The target is an MliC family protein from an unclassified Pseudoalteromonas: MTKGLFLAIPAALILSACNELPKTQEGNAAINYHCDSGAVFSVRIDAESATLTLGLATHTLIGERAASGAKYSNEELTFWGKGDNSILMLNDETWQCQRSD

The starting binder is an antibody Fv: VH: EVQLVESGGGLVQPGGSLRLSCAASGFTFSDYQMNWVRQAPGKGLEWVGEIRDKFYRYTTHYAESVKGRFTISRDDSKNSLYLQMNSLKTEDTAVYYCARLGVNVYESSNEETYGGPWGQGTTVTVSS VL: DIVMTQTPLSLSVTPGQPASISCKSSQSFGNLMEGKGFNWVLQKPGQSPQRLIYELSNRVSGVPDRFSGSGSGTDFTLKISRVEAEDVGVYYCMQDVSVITFGQGTKLEIK

Folding the sequences together gives this model.
């Protein structure tokens, strides 16, 4: 998959002649959730890792074994989703969340 | 209509090998993890193993009773699931089912995604 | 692996009477996990297994509303409010939270 680059040099040096800037890696779509805490977040899964965006923060998570659904965690938080439902665990809280779209 | 059809069962001596196949139709096979489940004569259901979908890079997991002897594979271009059984034991005698069990995070929670069909089964008899 | 223990293993019921099947898991996974990973499977005589209930309490299309699933923690129950002759078969609880495991099965017969 192509790594995303968000910046083109606008001067006459490298305008559109090199194709459009890559914005994100091609692959699995982001999944959006809304939680009983009122929070919203998104997660994008790439097999062994996941990228979770909560507010302005982006977290890289590492996959854990699960036969159904997906479980990913780091030192700060744990995401576990299955079907339309998920939980997000952080700061000793557990939020019950549902897919938005 | 969603269907799973197993084949390849038969009579084999202990220590022998068999390869089972499961043909899938009526759904986008590559989006789903797949499972093998067996049932010895007069006994309950026993999970044999799984193969995850392409989003999880086809990782596999096995019941301890078959680990190292059985190998699950799939060919998404042929909508097919396989079970290679080596070093067969009399305890492996069973009807073998392929089944769509489990669900990932990219699937909605509904009857179609949560469970679909079990196949009709194919019988493996391991006997001297 | 999570061990699923069913009771009773055999059940003989007079038509029209209720039936209840218990399934206990060896580990508790929290409400989301235990509810969403818990299923009931029915194998009618001479047939392949079929899904009866998914995500704890959702009936598969065609399953009568006399069937209900419930539970929390490690304790899960399938209830049939009024048993009919067509309900005979072996009922298995199944979890898919970790690697998939089944209970031993409960054979339901008509008395």
């Amino acid at each position: 998959m192509t790594k995303g680059l968000f910046l083109a040099i606008p001067a006459a040096l490298i305008l559109s002649a090199c194709n459009e800037l890559p914005k994100t890696q091609e692959g699995n779509a982001a999944i959006n959730y809304h939680c009983d805490s009122g929070a919203v977040f998104s997660v994008r899964i790439d097999a062994e890792s996941a990228t979770l965006t909560l507010g302005l923060a982006t977290h890289t998570l590492i996959g854990e074994r699960a036969a159904s659904g997906a479980k990913y965690s780091n030192e700060e938080l744990t995401f576990w989703g299955k079907g339309d439902n998920s939980i997000l665990m952080l700061n000793d809280e557990t939020w019950q969340c549902q897919r938005s779209d | 209509e969603v269907q799973l059809v197993e084949s390849g069962g038969g009579l084999v001596q202990p220590g022998g090998s068999l390869r089972l196949s499961c043909a899938a139709s009526g759904f986008t096979f590559s989006d789903y993890q797949m499972n093998w489940v067996r049932q010895a004569p007069g006994k309950g259901l026993e999970w044999v193993g799984e193969i995850r979908d392409k989003f999880y890079r086809y990782t596999t997991h096995y019941a301890e009773s078959v680990k190292g002897r059985f190998t699950i594979s799939r060919d998404d271009s042929k909508n097919s699931l396989y079970l290679q059984m080596n070093s067969l034991k009399t305890e492996d005698t069973a009807v073998y089912y392929c089944a769509r069990l489990g669900v990932n995070v990219y699937e909605s929670s509904n009857e179609e995604t949560y469970g679909g069909p079990w196949g009709q089964g194919t019988t493996v008899t391991v006997s001297s | 692996d999570i061990v699923m223990t069913q009771t009773p293993l055999s059940l003989s019921v007079t038509p029209g009477q209720p039936a209840s099947i218990s399934c206990k898991s060896s580990q508790s996974f929290g409400n989301l996990m235990e509810g969403k990973g818990f299923n009931w499977v029915l194998q009618k005589p001479g047939q392949s297994p079929q899904r009866l209930i998914y995500e704890l309490s959702n009936r598969v299309s065609g399953v009568p509303d006399r069937f209900s699933g419930s539970g929390s923690g490690t304790d899960f129950t399938l209830k049939i409010s009024r048993v009919e002759a067509e309900d005979v078969g072996v009922y298995y609880c199944m979890q898919d939270v970790s690697v998939i495991t089944f209970g031993q099965g409960t054979k339901l017969e008509i008395k």

The site is made of strands and adjoining loops. The target's strands supply hydrophobic side chains, including I31, I45, W80 and I87, along with the charged D46, K82 and R99. Its loop from R65 to G69 consists mostly of small residues, which leave the backbone accessible for hydrogen bonding.

Binder residues carry HC for the heavy chain or LC for the light chain, and unprefixed residues belong to the target. Numbering is sequential along each chain, not by an antibody scheme. All structures and binding outcomes here come from computed models of the complex, not from measurements. Each step starts from the working design, the best variant so far.

## Step 1: HC F55I/Y106V

The predicted affinity conferred by HC F55I/Y106V trails that of the starting design. Originally, both aromatic rings lie against N28, and HC Y106 also contacts I31 and I45 and hydrogen-bonds to the backbone of A29 and I45. The smaller replacements lack the rings and the hydroxyl, but the variant cannot be placed reliably on the target, so its contacts are unknown. Neither change is kept.

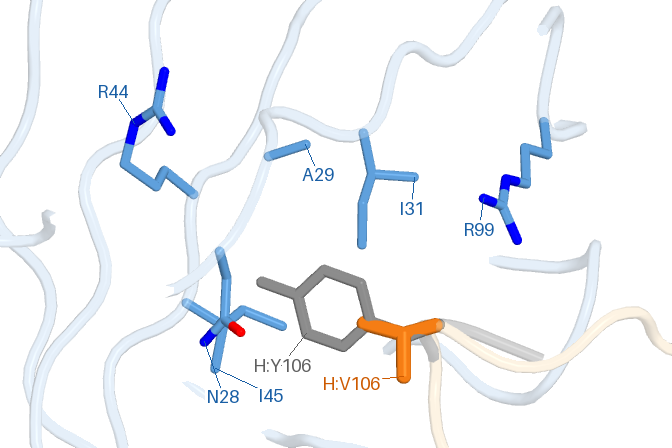
HC Y106V near target N28, A29, I31 and I45, with the old side chain gray, the new one orange and target residues blue. These views use one predicted model apiece and draw its polar contacts as dashes; the text counts only contacts that most of the models share.

## Step 2: HC F55S and LC S98V

For HC F55S with LC S98V, predicted binding holds about steady. HC S55 only grazes N28, where the phenylalanine rested. LC V98 reaches W80, as does LC L32, while LC D96 loses its packing on S68. Gains and losses may cancel, or each may matter little. The working design stands.

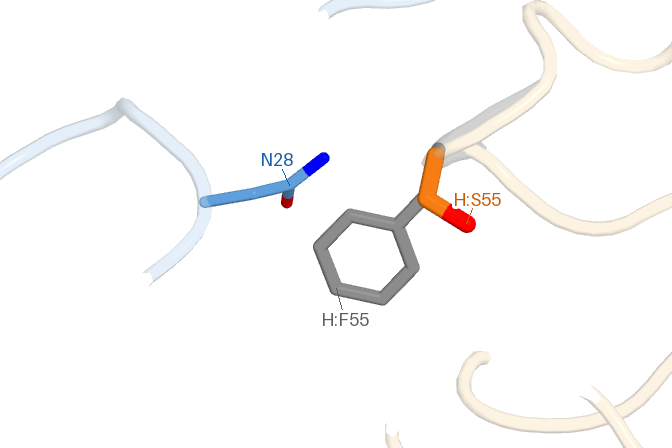
HC F55S beside target N28.

## Step 3: LC V97I

The modelled effect of LC V97I is favorable for binding. Valine at this CDR-L3 position already sits against W80. Isoleucine keeps that contact, and its backbone now hydrogen-bonds to W80. Elsewhere, HC W47 meets A67 and HC V103 bonds to the G83 backbone, though HC Y114 no longer packs against K82. One extra carbon plausibly gives a better fit to the broad indole ring. The change is carried forward.

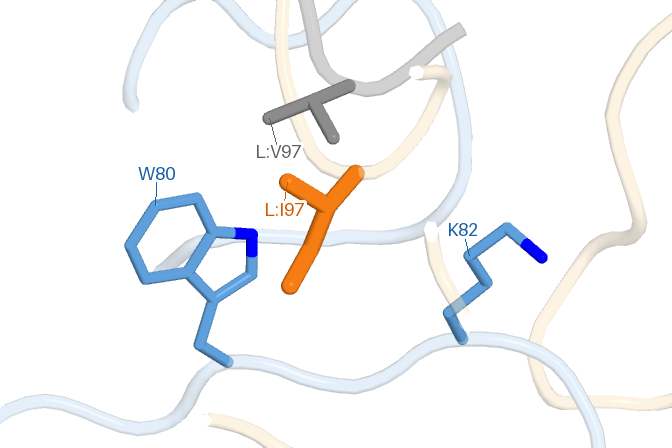
LC V97I with target W80 and K82.

## Step 4: HC R52K/F55M/E107P

In terms of predicted binding, HC R52K/F55M/E107P is a large setback. HC R52 in CDR-H2 hydrogen-bonds to the backbone of both A66 and G69, whereas lysine reaches only A66. The backbone bond from HC position 55 to N28 also disappears, and HC position 107 stays at the margin. Arginine's wide guanidinium group may bridge the target loop better, or proline may constrain CDR-H3, but the effects cannot be separated. The set is dropped.

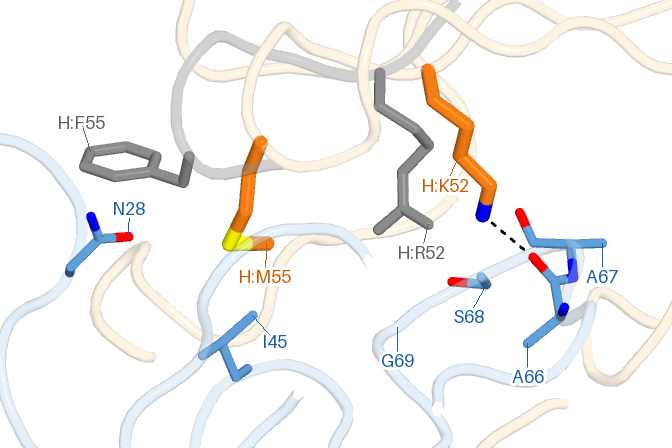
HC R52K/F55M with target N28, I45 and A66 to G69.

## Step 5: LC L32P/S98D

Against the target, LC L32P/S98D makes for a better predicted binder. In CDR-L1, leucine's contact with I87 gives way to proline's with Q96, while LC N31 takes over I87 and LC E34 meets W80. Where LC S98 only skimmed the surface, aspartate forms a salt bridge with R65 and a backbone hydrogen bond with A67. Either the reseated loop or the new polar contacts could explain the gain. Both changes join the working design.

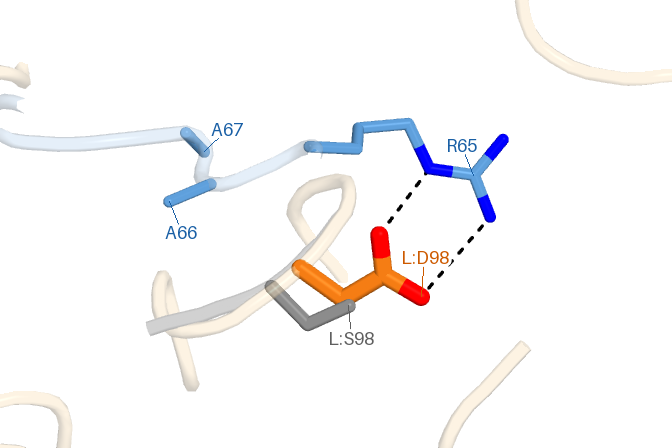
LC S98D near target R65, A66 and A67, with the old binder laid onto the new pose.

## Step 6: HC F55V

Binding after HC F55V is expected to be about the same. The phenylalanine, now resting on E26 and G27, gives way to a valine against N28. CDR-H3 gains hydrogen bonds to D84 and R99 without a clear benefit. This edge position seems not to need a ring, and the working design stays as it is.

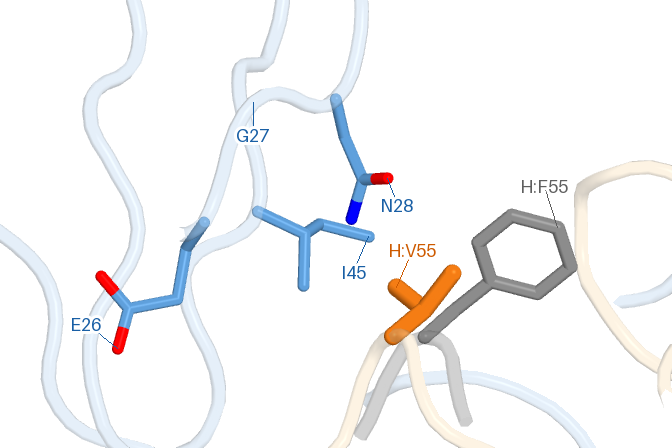
HC F55V near target E26, G27 and N28.

## Step 7: HC V105Y and LC M33F

The computed affinity with HC V105Y and LC M33F falls far below that of the working design. HC V105 sits among I31, A70 and G81, with its backbone bonded to R99. Tyrosine adds I45 but loses that bond, and neighboring HC Y106 lets go of A29 and I31. LC F33 touches the same residues as the methionine, from W80 to I87, although LC N31 loses I87. Added bulk may displace neighbors at either site. Both changes are discarded.

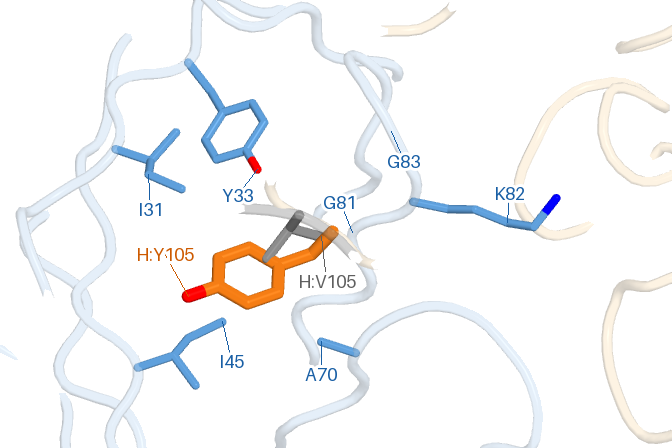
HC V105Y among target I31, I45, A70 and G81.

## Step 8: HC Y56D/G102Y and LC I100V

For HC Y56D/G102Y with LC I100V, predicted binding is much lower. HC Y56 covers I45 and A70, a nonpolar patch that the short, charged aspartate hardly reaches. HC Y102 presses on S68, which glycine only brushed, and shortening LC I100 removes its contact with A67. HC Q33 and HC V103 lose hydrogen bonds to A67 and S68, though other bonds to that loop appear. Lost hydrophobic cover and a disturbed loop are both plausible causes, and nothing is kept.

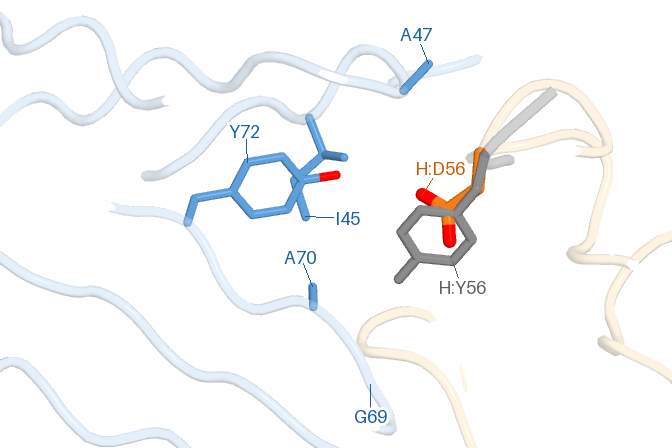
HC Y56D with target I45, A47, A70 and Y72.

## Step 9: LC P32E/D98S

The modelled effect of LC P32E/D98S is strongly unfavorable. Glutamate scarcely reaches Q96, where the proline packed, and LC N31 loses I87. LC S98 keeps the backbone bond to A67 but cannot form the salt bridge with R65, and LC D96 loses its own bond to A67. Proline's rigidity may help seat CDR-L1, though this pair does not isolate it. The working design is retained.

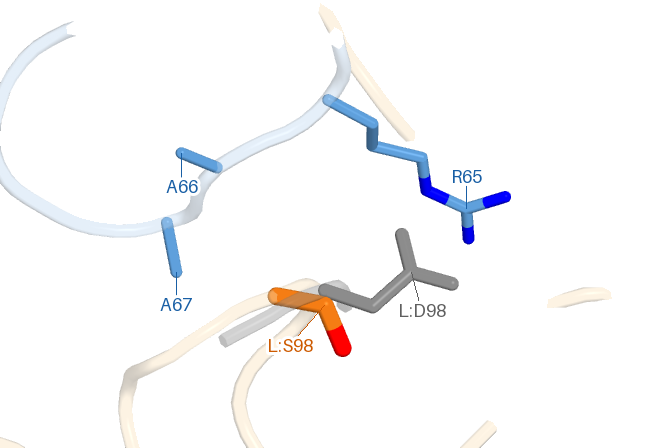
LC D98S beside target R65, A66 and A67.

## Step 10: HC K54R/V105E/Y106M

In terms of predicted binding, HC K54R/V105E/Y106M is a move backward. HC position 54 only grazes E26 with either side chain. HC E105 keeps I31 and the bond to R99, but trades A70 and G81 for I45. HC M106 retains I31 without the tyrosine's hydrogen bond to A29. A carboxylate among hydrophobic residues is probably costly, and the missing bond may add to that. The set is not adopted.

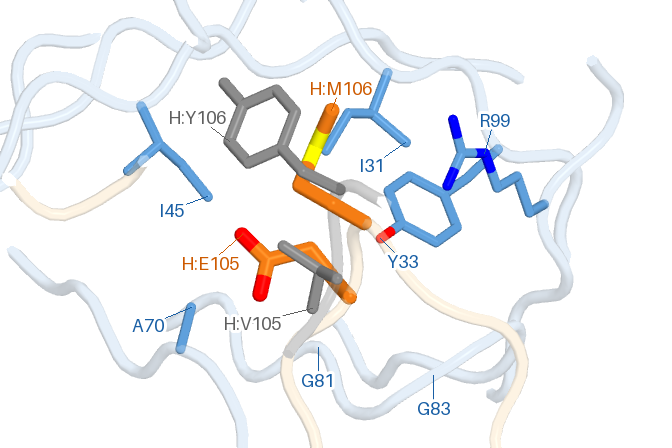
HC V105E/Y106M with target I31, I45, A70, G81 and R99.

## Step 11: HC Y106G

HC Y106G makes for a worse predicted binder. Removing the side chain removes its packing on I31 and its hydrogen bond to A29. The glycine backbone bonds to G83 and R99 instead, while HC V105 loses R99 and picks up I45 and G69. Because this change stands alone, it suggests that the tyrosine supplies something the new backbone bonds cannot replace. HC Y106 stays.

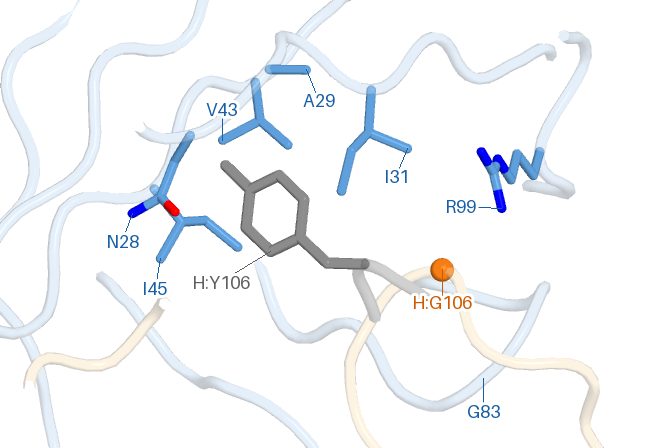
HC Y106G with target A29, I31, G83 and R99.

## Step 12: HC N104S

Computed binding after HC N104S is essentially the same. Both asparagine and serine hydrogen-bond to G83 backbone to backbone, which probably explains why swapping these small polar side chains matters little. The working design keeps asparagine.

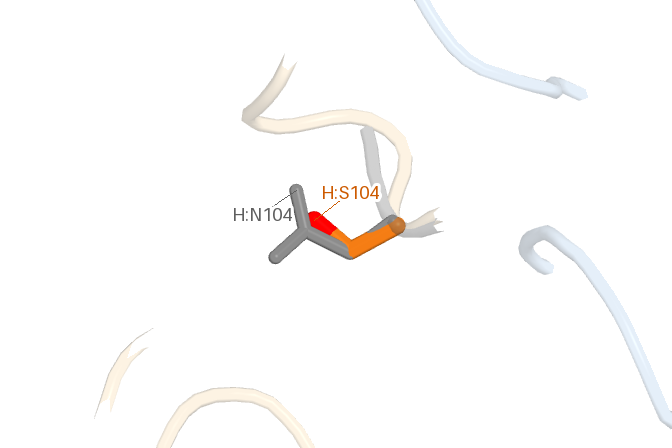
HC N104S, with no target residue close enough to be drawn.

## Step 13: HC R57Q

The predicted affinity conferred by HC R57Q roughly equals that of the working design. Glutamine gives up the salt bridge with D46, keeps the contact with A47 and adds one with Q25. Salt bridges often yield little net energy because both charges must shed water, and that may apply here. The change is not carried forward.

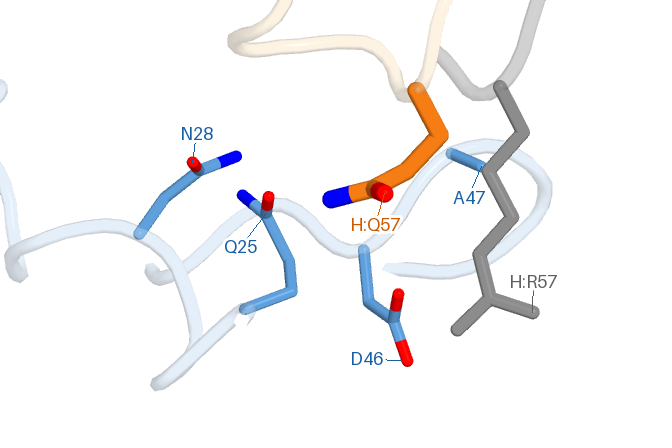
HC R57Q near target Q25, D46 and A47.

## Step 14: LC G37N/D96E/D98S

For LC G37N/D96E/D98S, predicted binding is much higher. LC G37 hardly met K82, but asparagine both lies against it and hydrogen-bonds to it. LC E96 keeps the salt bridge with K82 and the packing on S68, while losing the aspartate's backbone bonds to A67 and S68. LC S98 still touches R65 and bonds to A67, without the charge pair. CDR-H3 also gains hydrogen bonds to D84 and R99.

A fuller polar surround for K82 is a likely contributor, though no change is isolated. The R65 salt bridge appears dispensable here, which casts suspicion on LC P32E in step 9. All three changes enter the working design.

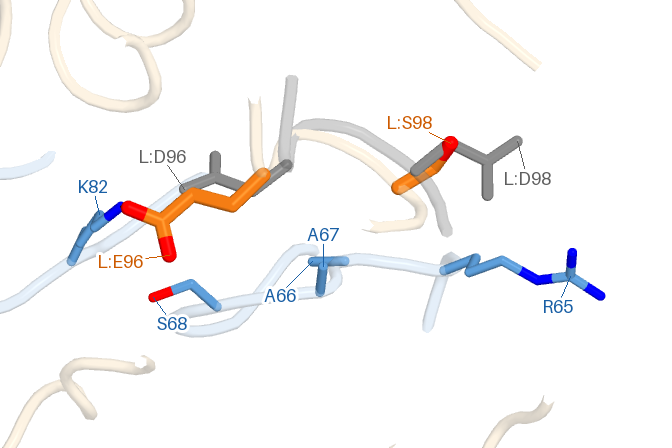
LC D96E/D98S with target R65, A67, S68 and K82.

## Step 15: HC E50K and LC N31D

The modelled effect of HC E50K with LC N31D is strongly unfavorable. Beforehand, HC E50 rests on A67 and LC N31 on I87. The variant has no dependable bound structure, so contacts cannot explain the loss. A positive charge near the loop bearing R65, or a negative one beside hydrophobic I87, could each be responsible. Both changes are dropped.

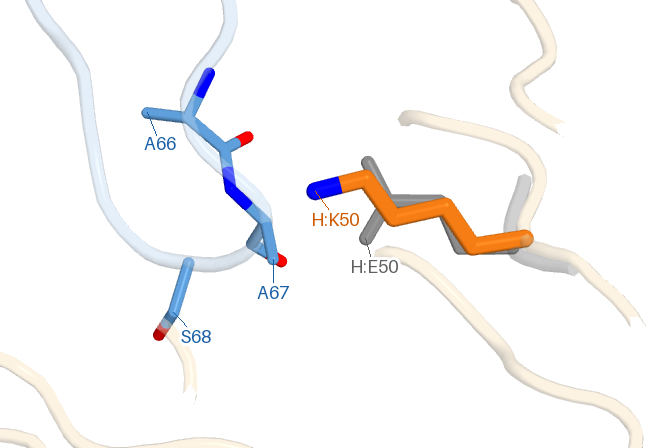
HC E50K near target A66, A67 and S68, with the variant laid onto the earlier design's pose.

## Step 16: LC G35L/N37S/E96D

In terms of predicted binding, LC G35L/N37S/E96D is neither a clear gain nor a clear loss. LC position 35 makes no lasting contact either way. LC S37 loses the packing on K82 but keeps the hydrogen bond, and LC D96 loses S68 but keeps the salt bridge. K82 thus seems to accept a polar partner and a carboxylate of more than one length. The working design is unchanged.

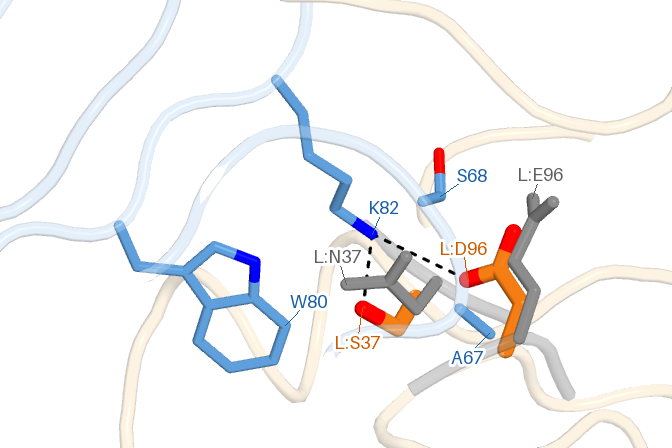
LC N37S/E96D with target A67, S68, W80 and K82.

## Step 17: HC S109N and LC E34Y/K36R

HC S109N with LC E34Y/K36R makes for a binder of about the same predicted strength. HC N109 loses the serine's hydrogen bonds to D84. LC Y34 lies on W80 as the glutamate did, and LC R36 keeps its contact with N85 while adding hydrogen bonds to K82 and N85. These effects may offset each other, and the set is not adopted.

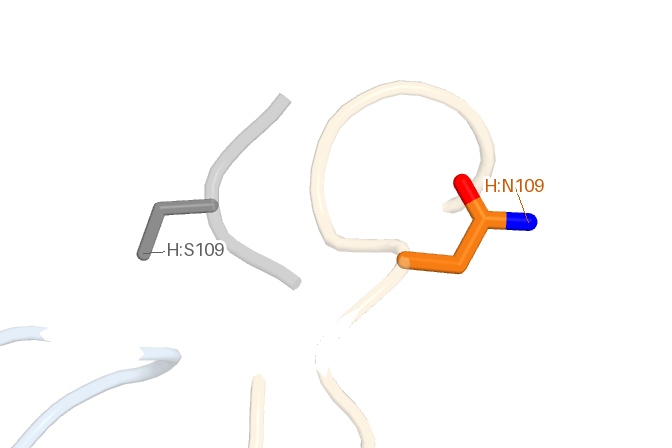
HC S109N, with the old binder laid onto the new pose and no target residue close enough to be drawn.

## The final design

The best design overall is the one from step 14, which carries LC L32P/G37N/D96E/V97I and the original heavy chain. It is predicted to bind far better than the start, and its interface is modelled with confidence.

Its sequence is: VH: EVQLVESGGGLVQPGGSLRLSCAASGFTFSDYQMNWVRQAPGKGLEWVGEIRDKFYRYTTHYAESVKGRFTISRDDSKNSLYLQMNSLKTEDTAVYYCARLGVNVYESSNEETYGGPWGQGTTVTVSS VL: DIVMTQTPLSLSVTPGQPASISCKSSQSFGNPMEGKNFNWVLQKPGQSPQRLIYELSNRVSGVPDRFSGSGSGTDFTLKISRVEAEDVGVYYCMQEISVITFGQGTKLEIK

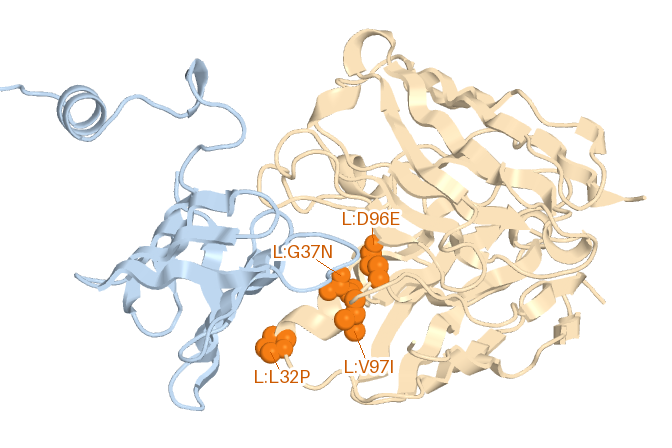
The whole final complex, with the target pale blue, the binder pale orange and the side chains that differ from the start as orange spheres.

## What the target wants

On the light chain, the predictions favor meeting K82 with a carboxylate at LC position 96 and a small hydrogen-bonding side chain at LC position 37. They favor nonpolar cover for W80, supplied by LC M33 and LC I97, where isoleucine outperforms valine as a single change. LC P32 against Q96 and LC N31 against I87 also belong to the favored arrangement, though the evidence comes from combined changes.

On the heavy chain, the predictions favor tyrosine at HC position 106, which joins packing on I31 to a hydrogen bond with A29. Less directly, they support a compact hydrophobic residue at HC position 105, an aromatic at HC position 56 over I45 and A70, and HC E50 and HC R52 along the target's A67 to G69 stretch. HC positions 55, 57 and 104 tolerate the single changes tried, and the salt bridges to D46 and R65 appear optional.

The variants predicted to bind worse show what to avoid: removing the ring at HC position 56 or 106, placing bulk or charge at HC position 105, reversing the charge at HC position 50, and putting acids at LC position 31 or 32. New rings at HC position 102 and LC position 33, and proline at HC position 107, are suspect too. Of these warnings, only the one for HC Y106 rests on a change tested alone.